Student: A tryptophan on a loop marks this site on a C40 family peptidase, from Arthrobacter. The target sequence is: MAAAVSYARARVGAPYFYQWGGNGPRGYDCSGLVQQAFASGGISLPRTASAQFYAAQSHVPLSQAQFGDLVFWGEGAGIWHVAIYVGNNTVVNALNPSQGILEVNLANMSGMGALNPLAARF

The starting antibody Fv, numbered sequentially along each chain, is: VH: QVQLVQSGAEVKKPGASVKVSCETSGYTFTMFVISWVRQAPGHGLEWMGWIQPIDGEANYAQKLQGRVTMTTDTSTSTAYMELRSLRSDDTAVYYCARLVSHDMLLLYWGQGTLVTVSS VL: DIQMTQSPSSVSASVGDRVTITCRASQGIKLDLAWFQHKPGKAPKLLIYAAKFLDSGVPSRFSGSGSGTDFTLTISSLQPEDFATYYCQQEESTIITFGQGTRLEIK

Predicted starting complex, target first:
């Protein structure tokens, strides 16, 4: 988990940026950043956010999310965003073209629609 | 409820162009990528390209490079696909489909637009 | 590009039969595969995403399996409404590719 979070944090800000369909080395989308971050820690994840949700061994209530858990927006085939939880209600993610790759408190993401009630733990 | 409603059937001559519209509703248009897929009679589904409404960035299937342009109008939440220099083998049903944002899954589809190219 | 090869190209079957359709990717795509049903005059309909998970409202007689390069869609007891063409789609690359399709026809 520490390696994955370290990887994702190293991609915050320039020269790294949000790019739909990207999984590096400089442009990432939400699931591409997660895929590469976990690969740096020896865990091979699928490319899509929905497949990443279902690849986890366990799922826990979002209120019990821990460092390195994955947090999702949407449900089922409709899962459309994923982020890595870093503690203190905060995630690191590739958010969108204008915001880029950043750490952000989940309270500041309330306008993005429904959080999945479950986090994914590896 | 997500809906994609496409413009009506078209008949064109070889060498002409066609522009198919895809009016969307039930979601925030700029948050999701629109893809175009076609199916010629007797053939399978063929991906044509996608466009990101937020910044207008598009990517086209290699076989269609130079003949296709995809655009959006955010004020009407409408995506467009224009195919130029039409040939008879461009006769197909053309679909717009919304991707799940940040994923390559074609979850919501328009009803399809038949384009017939005949001399 | 990731090429997707479906087999067979067509199947003739009767109501009640078990039908199996396969899809092979030209390179590993982990679980990044979807299955679609397509009927004439209708838009394609998502059946399976992430190789094995049913979309909402899809009957349980449909199932998907596989990972890596080899994937299978199974219909356990064919119903009259299941006669259609089925496509796999890889979800790994932004250059989206489909299998060539498998036409399922009534015997």

How does it sit?

Tutor: That tryptophan, target W20, meets VH V33, W50, Q52 and L99. CDR-H3 reaches target C30 and W80, while VL lies along the stretch from L45 to Y54. Every structure and change in binding here is computed, not measured.

Student: Is the binder weaker or stronger with VH F32L, VH L107M and VL E92N?

Tutor: Weaker, by prediction. In CDR-H1, VH L32 loses the ring's contact with target W80, and neighbouring M31 lets go too. VH M107 still touches target A77, and VL N92 only grazes target R47. Thinner cover over W80 may be the cost, though no change is isolated.

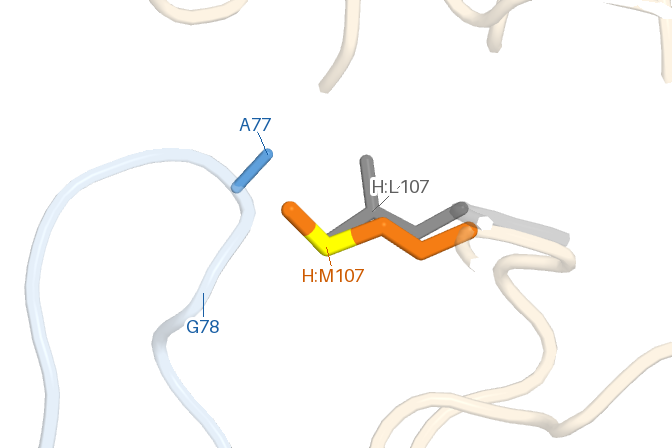
VH L107M is shown near target A77 and G78, with the old side chain gray, the new one orange and target residues blue. Dashes in these pictures mark polar contacts in a single prediction; the text goes by what most predictions agree on, which may be fewer bonds.

Student: Is complex formation favoured or disfavoured by VL E92K and T94Y?

Tutor: Disfavoured, in the model. In CDR-L3, E92 skims target Q35 and R47, and T94 rests on target W20 and G21. The variant has no reliable placement, so charge repulsion or crowding by tyrosine are only guesses.

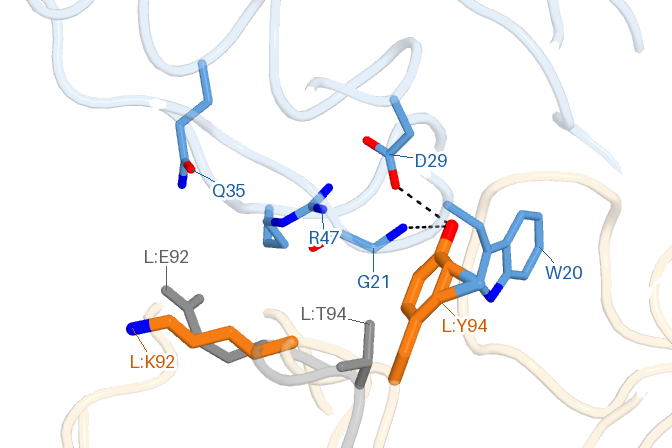
VL T94Y and E92K are shown with target W20, G21, D29, Q35 and R47.

Student: What verdict would you give VH D103L with VL L31W?

Tutor: Very unfavourable; predicted binding falls sharply. VH D103 lies against target T48 and A49 and hydrogen-bonds to the A49 backbone, which a leucine side chain cannot do. VL L31, beside target P46, becomes much bulkier. Either could matter, and the new contacts are too uncertain to read.

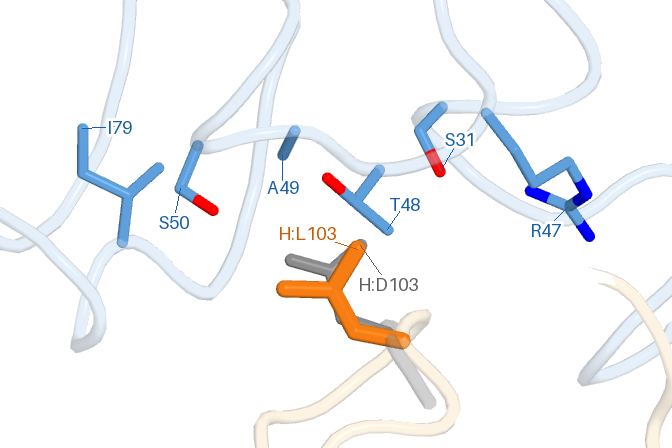
VH D103L is shown with target S31, R47, T48, A49, S50 and I79.

Student: Suppose I say VH Q52Y, VH M104F and VL K30Q would impair recognition. True?

Tutor: Not true; recognition is expected to improve, and this becomes the working design. VH Y52 keeps the contact with target W20, now through a ring. Where VH M104 only brushes target R47, F104 settles against W20, G21 and R47. VL Q30 keeps the lysine's contact with target P46 and adds hydrogen bonds to S44 and the L45 backbone. VH D103 also gains bonds to target S50. Aromatic packing and polar pairing plausibly share the credit.

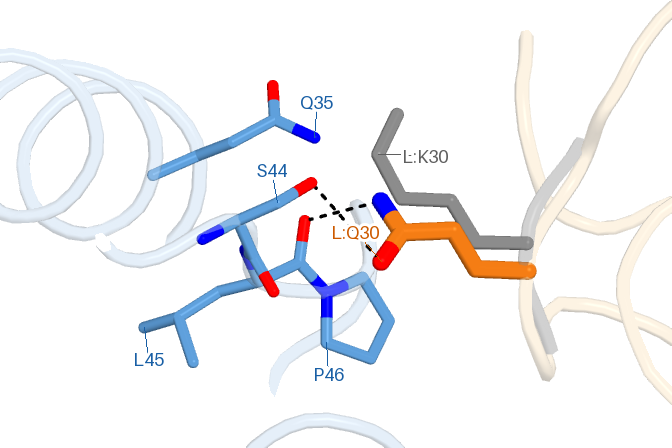
VL K30Q is shown with target Q35, S44, L45 and P46.

Student: Would ordering VH Y52V with S101F give me a better binder than I have now?

Tutor: No, a much worse one is predicted. V52 still touches target W20, but with less surface. S101 has a backbone hydrogen bond with W20, whereas F101 lies against target Y18, W20 and W80. The ring may be too bulky there, though the smaller valine could also be responsible.

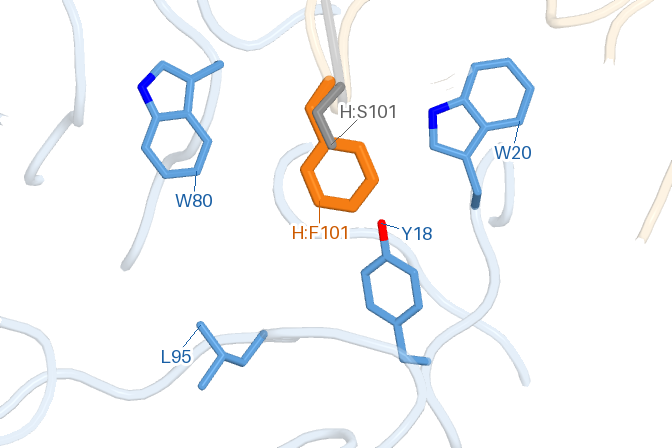
VH S101F is shown with target Y18, W20, W80 and L95.

Student: Weaker or stronger with VH Y52W and F104W?

Tutor: Weaker, as modelled. W52 reaches beyond target W20 to Y18 and P97, and W104 keeps the phenylalanine's partners. But VH H102 loses its backbone bond with target S31, and VL T94 leaves target G21. The larger rings may push their neighbours out of place.

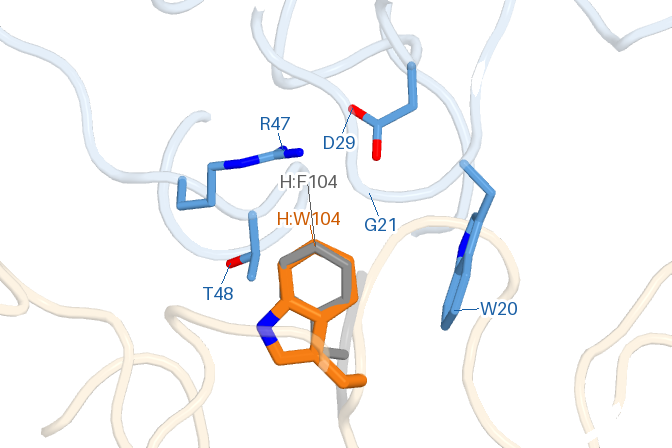
VH F104W is shown with target W20, G21, D29, R47 and T48.

Student: Do VH H102P and VL F53Y favour or disfavour the complex?

Tutor: They are predicted to favour it, and both join the working design. VH P102 gives up the histidine's hydrogen bonds with target Y18 and S31, keeps C30 and W80, and now meets D29 and A49. Proline may suit this hollow and stiffen CDR-H3. In CDR-L2, Y53 rests on target Y54 as the phenylalanine does, so the contacts show no clear role for its hydroxyl.

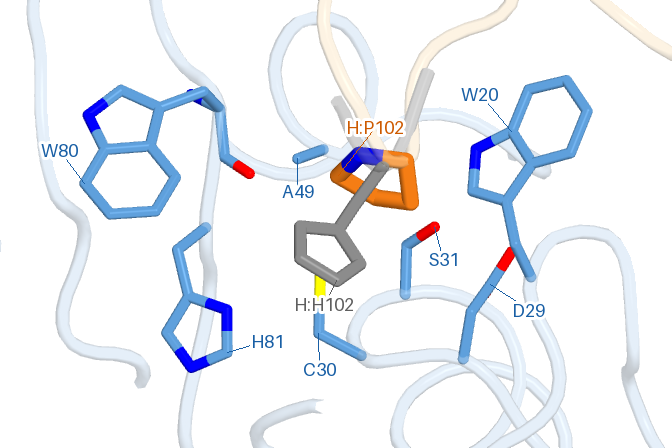
VH H102P is shown with target W20, D29, C30, S31, A49, W80 and H81.

Student: What is your verdict on VH V100T with VL Y49F?

Tutor: Favourable; computed binding goes up, and both are carried forward. VH T100 keeps valine's branched shape and its contacts with target G78 and W80. VL F49, a framework residue, still covers target S50, Y54, G76 and A77, but drops the hydrogen bond to Y54. These contacts do not explain the gain.

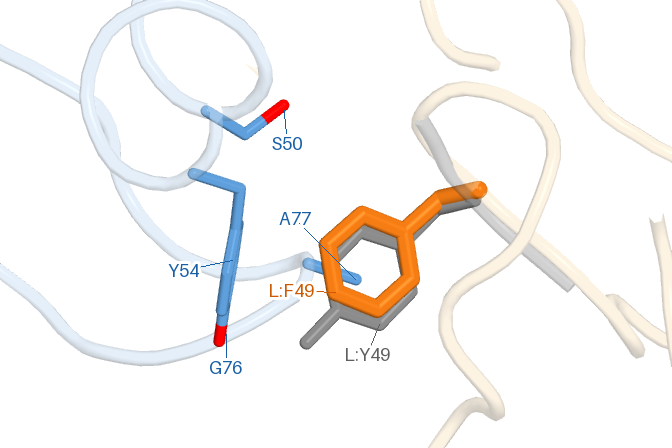
VL Y49F is shown with target S50, Y54, G76 and A77.

Student: VL F49Y with E92K would impair recognition. Is that true?

Tutor: True, according to the prediction. Y49 restores the bond to target Y54, and K92 lies against target R47, which the glutamate scarcely reaches. Bringing positive charges together may be costly, but the returning hydroxyl could contribute.

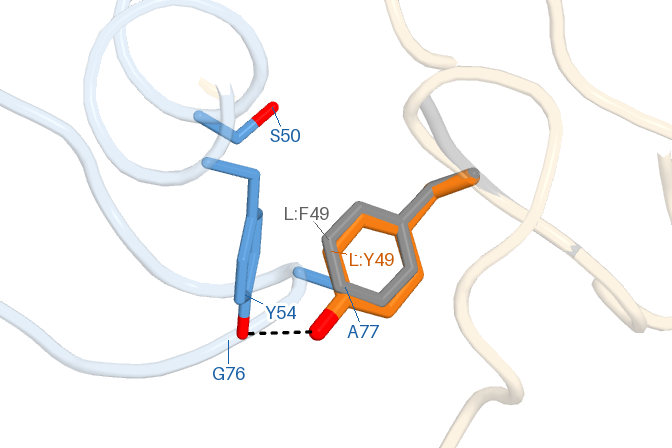
VL F49Y is shown with target S50, Y54, G76 and A77.

Student: Would I get a better binder by ordering VH S101V with L107Y?

Tutor: No, the expected result is a worse one. In the working design, the S101 side chain hydrogen-bonds to target W20, while V101 merely touches it. Y107 meets target A77 just as leucine does. Losing the serine's bond is a plausible cause.

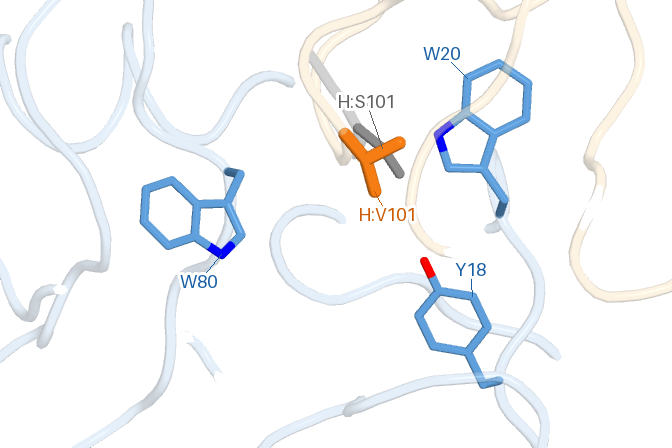
VH S101V is shown with target Y18, W20 and W80.

Student: Is binding weaker or stronger with VH T100S and D103W?

Tutor: Far weaker, in the prediction. S100 loses the threonine's firm seat on target G78 and W80. W103 abandons the aspartate's hydrogen bonds with target A49 and S50 and lies against W20 instead, while VH S101 loses its bond there. This polar spot seems to need a compact hydrogen-bond acceptor, which would also fit the D103L variant.

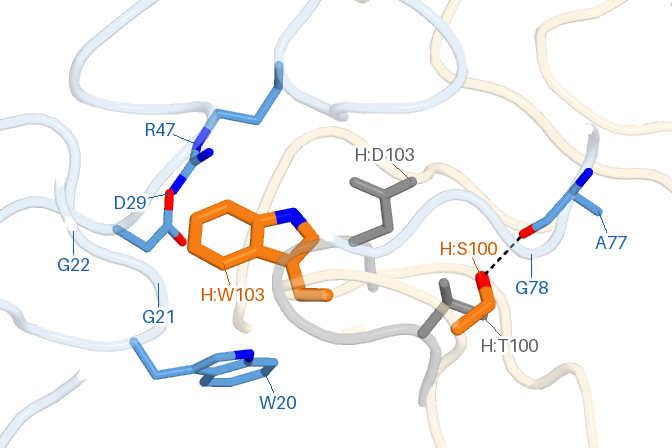
VH D103W and T100S are shown with target W20, G21, G22, D29, R47, A77 and G78.

Student: Is complex formation favoured or disfavoured by VH Y52F and P102T?

Tutor: Neither; predicted formation is about the same, and the working design stays. F52 keeps target W20 and adds P97, while T102 retains only target C30 from the proline's contacts. Both changes may be tolerated, or they may offset each other.

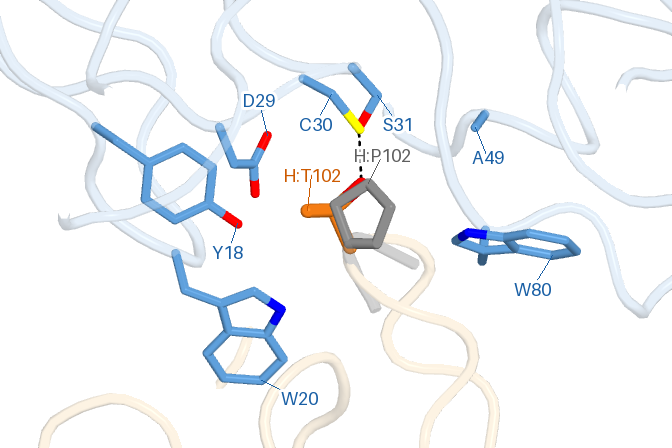
VH P102T is shown with target Y18, W20, D29, C30, S31, A49 and W80.

Student: How would you judge VH M31R with VL F49Y and E92K?

Tutor: Unfavourable; modelled binding goes down. VH R31 keeps methionine's contact with target W80 and adds a bond to the target M112 backbone. VL Y49 again bonds to target Y54, and VL K92 again meets target R47. The arginine does not rescue that pair.

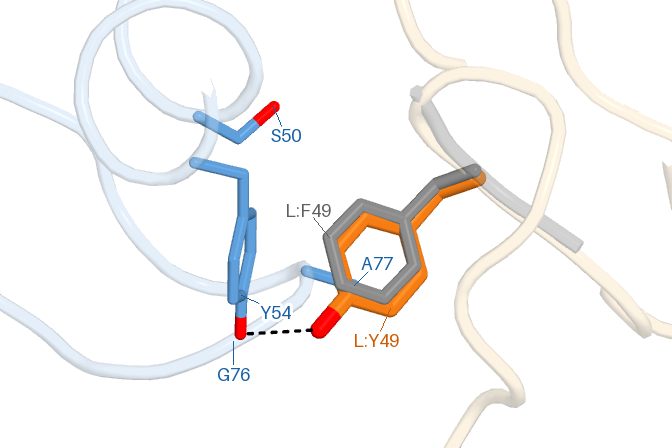
VL F49Y is shown with target S50, Y54, G76 and A77.

Student: VH L107I with VL F49M would impair recognition. True?

Tutor: True; the model has it impaired. VH I107 keeps the leucine's contact with target A77. VL M49 holds target G76 and A77 but loses S50 and Y54, suggesting that a ring spans this patch better.

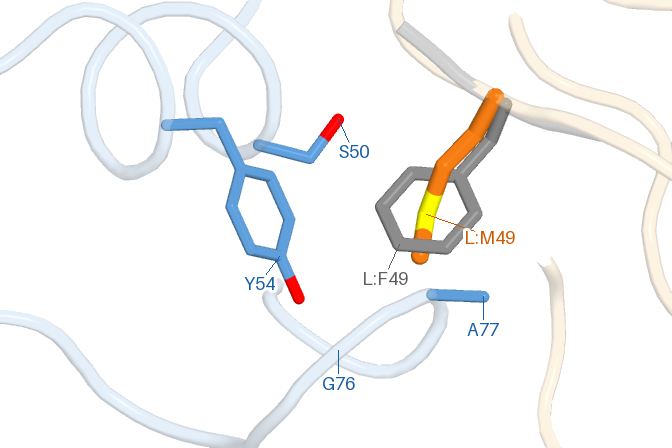
VL F49M is shown with target S50, Y54, G76 and A77.

Student: Which design is best overall?

Tutor: The one with VH Q52Y, V100T, H102P and M104F, plus VL K30Q, Y49F and F53Y. It is predicted to bind far better than the start, with a confidently modelled interface: VH: QVQLVQSGAEVKKPGASVKVSCETSGYTFTMFVISWVRQAPGHGLEWMGWIYPIDGEANYAQKLQGRVTMTTDTSTSTAYMELRSLRSDDTAVYYCARLTSPDFLLLYWGQGTLVTVSS VL: DIQMTQSPSSVSASVGDRVTITCRASQGIQLDLAWFQHKPGKAPKLLIFAAKYLDSGVPSRFSGSGSGTDFTLTISSLQPEDFATYYCQQEESTIITFGQGTRLEIK

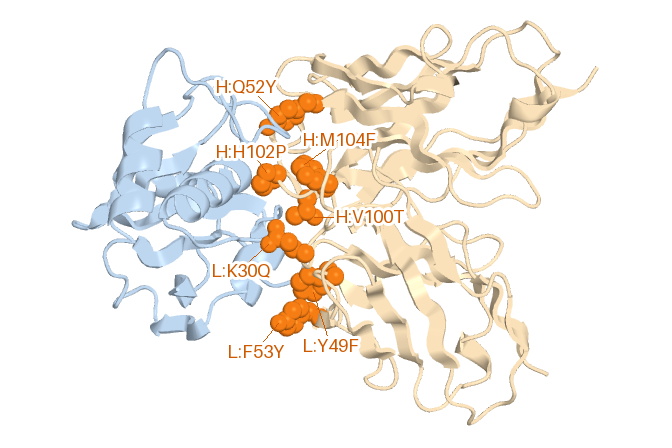
The final complex is shown with the target pale blue, the binder pale orange and side chains that differ from the start as orange spheres.

Student: So what does this target want?

Tutor: The predictions favour medium-sized rings at VH 52 and 104 around target W20, with serine at VH 101 bonding to it. Target W80 is covered by VH M31, F32, T100 and P102, though threonine at 102 may also serve. The polar stretch from target S44 to S50 suits hydrogen-bonding partners: VL Q30, VL D32 and especially VH D103. Target Y54 suits aromatics at VL 49 and 53.

They disfavour variants with a hydrophobic residue at VH 101 or 103, tryptophans at both VH 52 and 104, lysine at VL 92, or no ring at VH 32 or VL 49. Since the changes come in groups, each preference is an inference, and extra contacts alone do not ensure better predicted binding.